# A nanobody gathered around a helical methionine

A methionine sat on a helix near the N terminus of the target, an HTH rpiR-type domain-containing protein from Erysipelotrichaceae. In the starting nanobody, CDR1, CDR2 and CDR3 all reached this residue, while the framework lay against the surface beside it. Binding was never measured: the structures and outcomes described here all came from computational prediction.

Target sequence: MYILDRLTTVFMNSYPGASSYQISAFLLKNQHKSITLTDVQLDNKISKATLVRFSQAGGFSCFPAMLRALKTEI

Starting nanobody: EVQLVESGGGLVQPGGSLTLSCAASGSTFSLYIFAWYRQAPGKKRELVAGIDIGGNIIYMDSVKGRFTISRDNAKNSVYLQMNSLRAEDTAVYYCAANPRGDLDRLYWGQGTLVTVSS

The two are predicted to dock like this:
């Protein structure tokens, strides 16, 4: 399953108050843009630790690694 | 499992309108959460509009205010109303369905082509 497809299923199964919703929705809305860890934190008031946990649930060591993989995925 | 058939695509002039339909069959409609995606030639597939588990709707910024996603439970169908169409909206549009609670499953239709050209 592509990273984009998993972001979609995470979004579909999260409620608007959950961090998983906020992260997946932001990434999906901005899928054409160059996005950094700082961009996600500022727009969504999400801690670095929460971004690490989100990334690890998707099989990545950290959030920047997940972002790099998303950017190179076709 | 669920089967999805998109329809309503075609050739339309810039500024025009088009309604896409996605008929779902083979499973209970209410067990699924739906989205519309599109893919232009040579580009990555992108989310156009999606519904979350609570029924709230998200739109890609470039289509917000122009596109409206809706569903009709009686007809087991999902719709995308597209207004003020632009050349950049040219793509194959896909209906996608997720069995509620299953992060590892996303079902896709075969797509319907929308061409916006003068």
């Amino acid at each position: 399953m592509y990273i984009l497809d998993r972001l979609t299923t995470v979004f579909m199964n999260s409620y608007p108050g959950a961090s998983s919703y906020q992260i997946s929705a932001f990434l999906l809305k901005n899928q054409h843009k160059s996005i950094t860890l700082t961009d996600v934190q500022l727009d969504n008031k999400i801690s670095k630790a929460t971004l690490v946990r989100f990334s690890q649930a998707g099989g990545f060591s950290c959030f920047p690694a997940m972002l790099r993989a998303l950017k190179t995925e076709i | 499992e669920v089967q999805l058939v998109e329809s309503g695509g075609g050739l339309v002039q810039p500024g025009g309108s088009l309604t896409l339909s996605c008929a779902a069959s083979g499973s209970t409609f209410s067990l699924y959460i739906f989205a519309w995606y599109r893919q232009a030639p040579g580009k990555k597939r992108e989310l156009v509009a999606g519904i979350d588990i609570g029924g709230n709707i998200i739109y890609m910024d470039s289509v917000k205010g122009r596109f409206t996603i809706s569903r009709d439970n009686a007809k087991n169908s999902v719709y995308l109303q597209m207004n003020s169409l632009r050349a950049e909206d040219t793509a194959v549009y896909y209906c996608a369905a997720n069995p509620r609670g299953d992060l590892d499953r996303l079902y896709w239709g075969q797509g319907t082509l929308v061409t916006v050209s003068s």

Residues are numbered sequentially along each chain, not by an antibody scheme. Every mutation was made in the binder, and each step was compared with its parent, the best design up to that point.

## CDR3 along the N-terminal helix

Step 1 combined G to T at position 101 with L to E at position 106. The backbone of G101 had hydrogen-bonded to target N13, and L106 had rested against target D5, T8, T9 and M12. The variant came out far behind in the prediction, without a reliable placement on the target. A glutamate near D5 may have been repelled, or threonine may have strained the loop, but the two effects could not be separated.

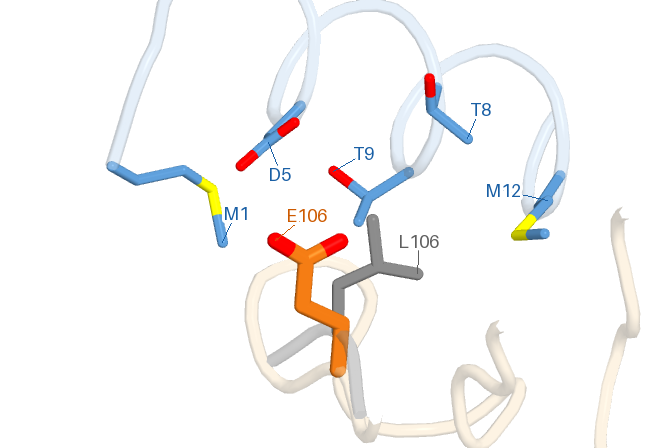
L to E at position 106, laid onto the parent's pose, with the old side chain gray, the new one orange and target M1, D5, T8, T9 and M12 blue. Here and below, any dashes link polar atoms that lie close in one sampled model; a bond that most other predictions lack is treated as absent in the text.

Step 2 changed L to D at position 103. The leucine had lain across target T9, V10 and N13, its backbone hydrogen-bonded to T9. The prediction put this variant behind the parent and left its contacts uncertain. A short, charged side chain was probably poor cover for the methyl groups of T9 and V10.

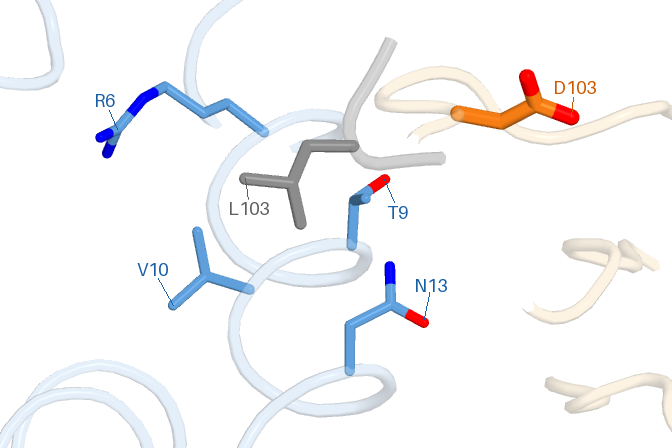
L to D at position 103, beside target R6, T9, V10 and N13.

In step 3, G to Y at position 101 alone replaced the glycine whose backbone bonded to target N13. It fell far behind in the prediction, and no dependable complex emerged. Glycine takes little room and allows unusual backbone angles, and the loop may have needed either property.

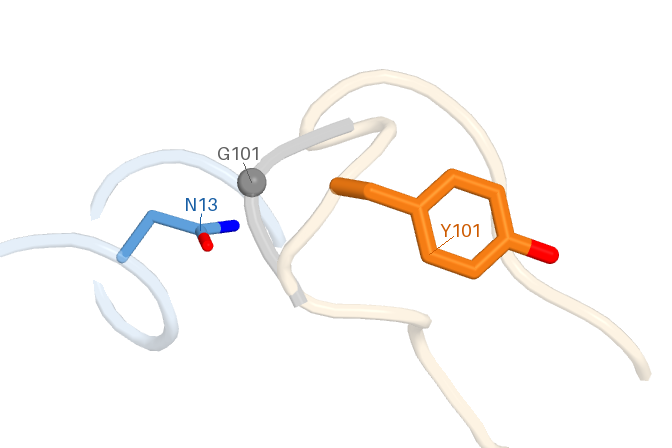
G to Y at position 101, overlaid on the parent's pose near target N13.

## CDR2 and the flank of CDR3

Step 4 paired I to N at position 58 with Y to W at position 59. I58 had nestled against target F11, A25 and K29, whereas Y59 had only grazed K29. The pair came out behind in the prediction, with its position unresolved. Putting an amide on a largely nonpolar patch was a plausible cost, although the tryptophan could also have contributed.

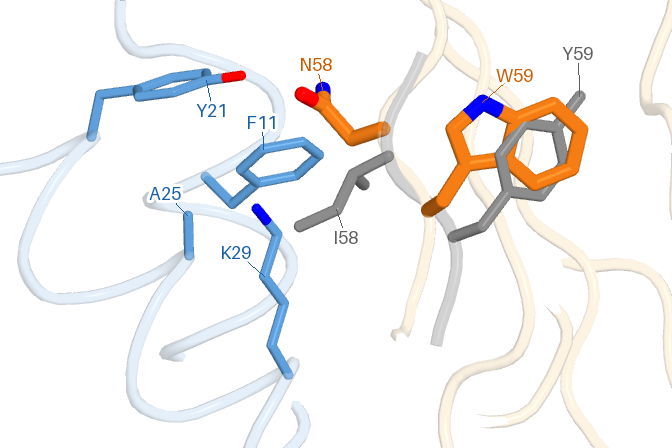
I to N at position 58 and Y to W at position 59, laid onto the parent's pose by target F11, Y21, A25 and K29.

Step 5 made R to S at position 100 and D to W at position 104. R100 had scarcely reached target N13, while D104 had formed a salt bridge with target R6. This design trailed the parent in the prediction and gave no trustworthy contacts. Loss of the charge pair seemed the simplest explanation, though neither mutation was tested alone.

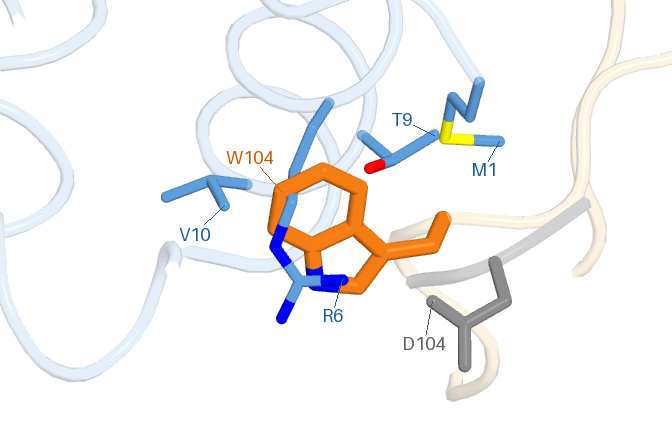
D to W at position 104, superimposed on the parent's pose with target M1, R6, T9 and V10.

The mutation in step 6 was I to S at position 53. The isoleucine had touched target N13 and Y15 and shared a backbone-to-backbone hydrogen bond with target M12. Serine landed far behind in the prediction, with no settled binding geometry. Since serine can make the same backbone bond, the cost probably lay in lost side-chain packing or an altered loop shape. The starting design was still the parent.

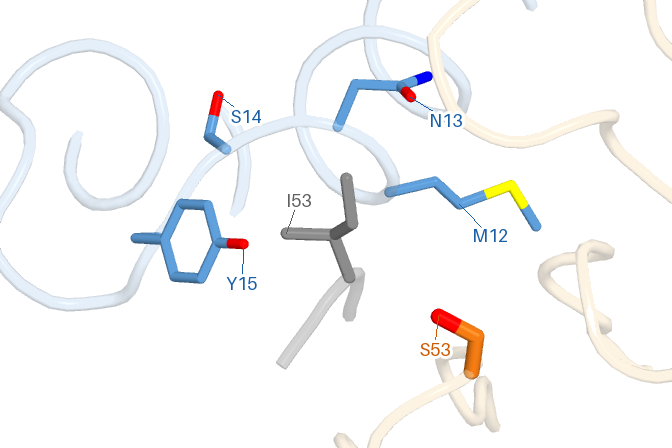
I to S at position 53, laid onto the parent's pose beside target M12, N13, S14 and Y15.

Step 7 joined G to A at position 50 with I to L at position 58. G50 had only brushed target F11, and I58 had contacted target F11, A25 and K29. The variant came out ahead in the prediction and became the parent. A50 now pressed against F11, and L58 kept the old contacts while also reaching target L28. Binder D61 gained packing and a backbone hydrogen bond with K29. In exchange, binder D52 lost its packing against target Y21, and binder I53 lost its bond to target M12 and its packing against target N13. Fuller coverage of the nonpolar patch probably outweighed these losses, but the credit belonged to the pair.

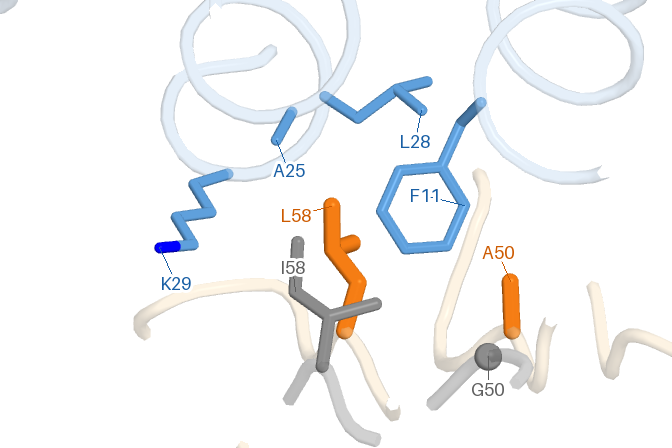
G to A at position 50 and I to L at position 58, with target F11, A25, L28 and K29.

## The surface around target F11, M12 and N13

With A50 and L58 in place, step 8 introduced N to D at position 98 and L to D at position 106. N98 had touched target T9 and M12 and hydrogen-bonded to target N13, and L106 had leaned on target D5 and T9. The prediction placed the variant far behind and could not locate it firmly on the target. Partly burying new carboxylates, one of them near D5, was a likely penalty.

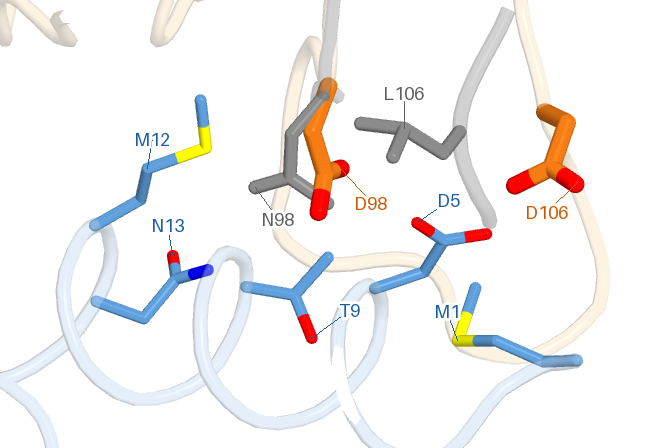
N to D at position 98 and L to D at position 106, overlaid on the parent's pose with target M1, D5, T9, M12 and N13.

Step 9 brought N to E at position 56 together with N to W at position 98. N56 had made glancing contact with target P16 and Y21, while N98 had sat among target T9, M12 and N13. The result was far behind the parent in the prediction, and its interface was undefined. Tryptophan may have been too large for the asparagine's space, although an effect of the glutamate could not be excluded.

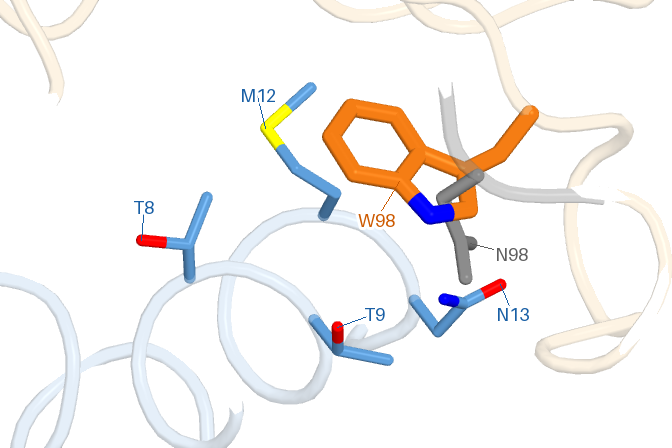
N to W at position 98, among target T8, T9, M12 and N13.

Step 10 changed D to W at position 52, where the parent's aspartate lay just within reach of target M12. The variant came out behind in the prediction. No reliable contacts were available to explain this, but the large ring may have crowded the space between CDR2 and the target.

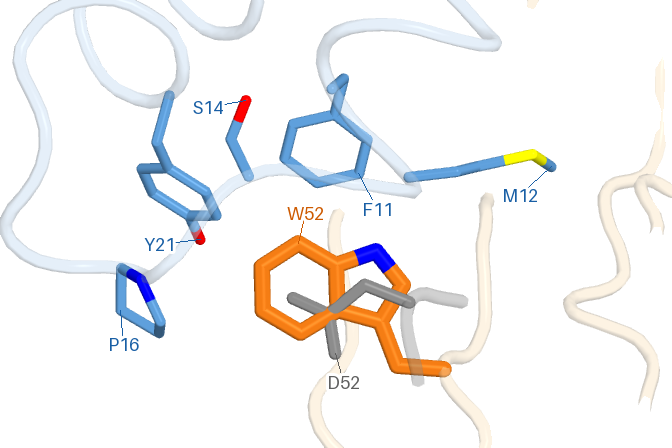
D to W at position 52, near target F11, M12, S14, P16 and Y21.

In step 11, N to Q at position 98 accompanied G to N at position 101. Both old residues had hydrogen-bonded to target N13, the glycine through its backbone. The prediction left the pair far behind, with no clear docking arrangement. The geometry around N13 may have had little tolerance for added length. Given step 3, however, losing the glycine might have been enough.

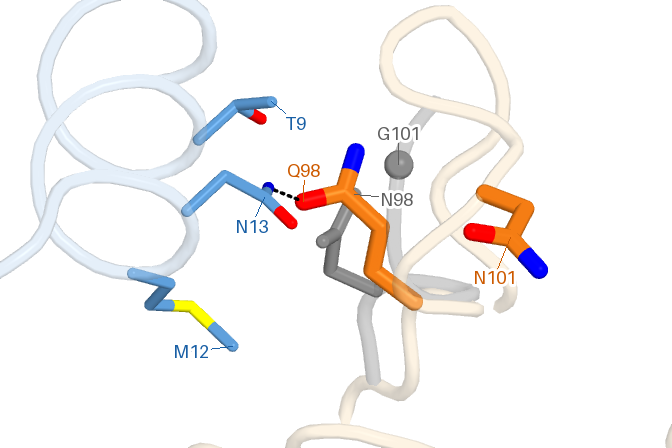
N to Q at position 98 and G to N at position 101, beside target T9, M12 and N13.

Step 12 combined L to P at position 103 with L to F at position 106. L103 had covered target T9, V10 and N13 and made a backbone bond to T9, while L106 had touched target D5 and T9. This variant finished far behind in the prediction, its placement doubtful. Proline restricts the backbone and lacks an amide hydrogen, and phenylalanine is bulkier than leucine, so either could have spoiled the fit despite being nonpolar.

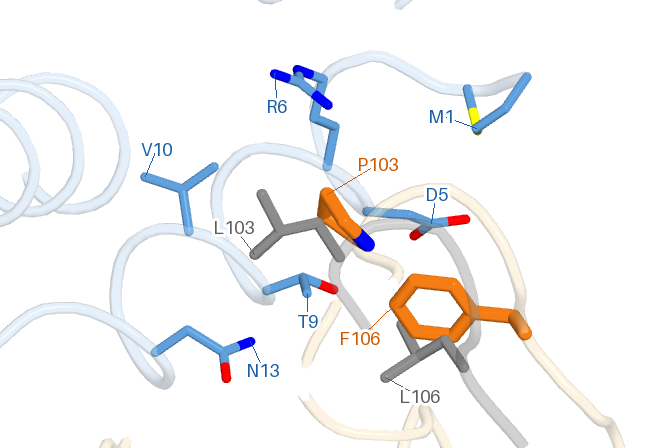
L to P at position 103 and L to F at position 106, with target M1, D5, R6, T9, V10 and N13.

Step 13 made L to Q at position 58, whose leucine had spanned target F11, A25, L28 and K29. Glutamine came out behind in the prediction, and its contacts could not be assigned. As a single mutation, it supported the inference from step 4 that this patch preferred a hydrocarbon to an amide.

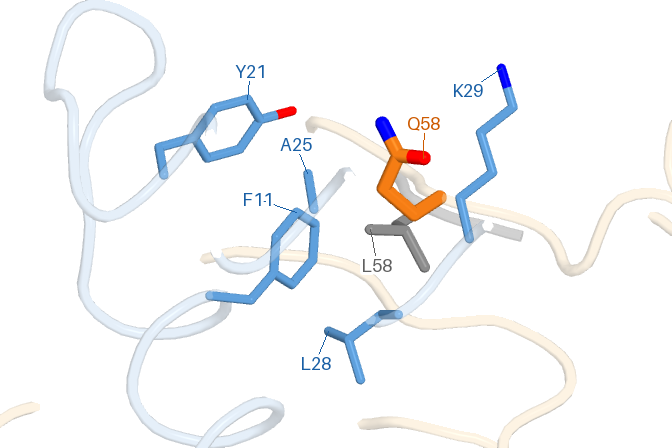
L to Q at position 58, facing target F11, Y21, A25, L28 and K29.

## CDR1 and CDR2 beside target M12

Step 14 changed I to N at position 33, a CDR1 residue that had rested on target M12. The variant came out far ahead in the prediction and became the parent. N33 still touched M12 and added hydrogen bonds to the M12 backbone and to target N13. Binder A50 also reached M12, while binder Y37 and K44 lost packing against target L4 and E73, respectively. The new bonds may have helped, but so may the removal of isoleucine's branch next to the backbone, which could have hindered a close fit.

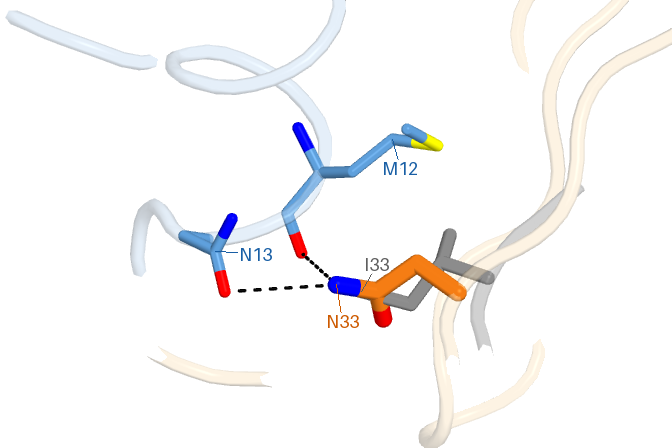
I to N at position 33, next to target M12 and N13.

Step 15 made N to L at position 33, replacing the amide that had bonded to target M12 and N13. The two designs came out about level in the prediction, and N33 was retained. Leucine lay against both target residues without those hydrogen bonds. Binder Y37 regained target L4, and binder D52 settled against target F11 and Y21. The hydrogen bonds therefore seemed dispensable. Asparagine and leucine both branch one carbon farther out than isoleucine, so shape plausibly mattered more than polarity.

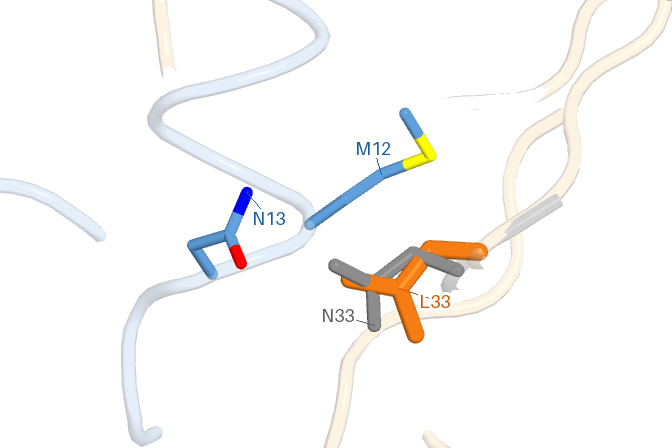
N to L at position 33, next to target M12 and N13.

Step 16 changed D to N at position 52, where the aspartate had been in contact with target M12. The prediction put the variant ahead, and the mutation was kept. N52 still touched M12, while binder N56 gained packing against target Y21 and binder K44 recovered it against target E73. The unchanged contact at position 52 did not explain the gain, but a neutral amide may have been easier to bury beside methionine than a carboxylate.

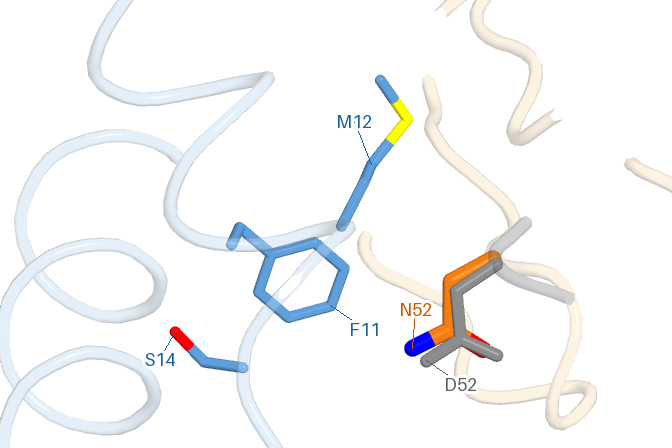
D to N at position 52, near target F11, M12 and S14.

## The interface as a whole

The best design was that of step 16, which came out far ahead of the start in the prediction and had a confidently modelled interface. It carried I to N at position 33, G to A at position 50, D to N at position 52 and I to L at position 58.

Final nanobody: EVQLVESGGGLVQPGGSLTLSCAASGSTFSLYNFAWYRQAPGKKRELVAAINIGGNILYMDSVKGRFTISRDNAKNSVYLQMNSLRAEDTAVYYCAANPRGDLDRLYWGQGTLVTVSS

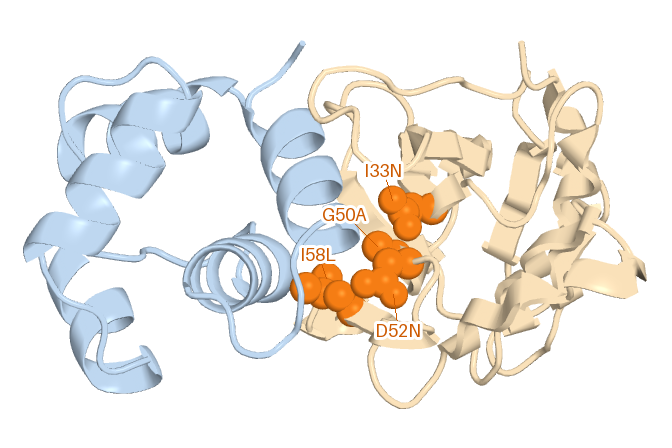
The whole final complex, with the target pale blue, the binder pale orange and side chains that differ from the start as orange spheres.

The predictions favored compact, uncharged side chains around target M12: asparagine or leucine over isoleucine at binder position 33, and asparagine over aspartate or tryptophan at 52. Against target F11, A25 and L28 they favored nonpolar packing, supplied by A50 and L58 together, and disfavored an amide at 58. They also preferred isoleucine to serine at 53, although that residue was not among the final contacts.

In CDR3, the predictions favored keeping glycine at 101 and leucine at 103. The case for binder N98, the acidic D104 and the nonpolar L106 rested on paired mutations and was less certain. Framework residues Y37, K44, R45, E46, L47 and D61 completed the modelled interface but were never varied. The changes to avoid were new acidic groups, bulky rings or backbone restrictions where CDR3 followed the target helix from D5 to N13.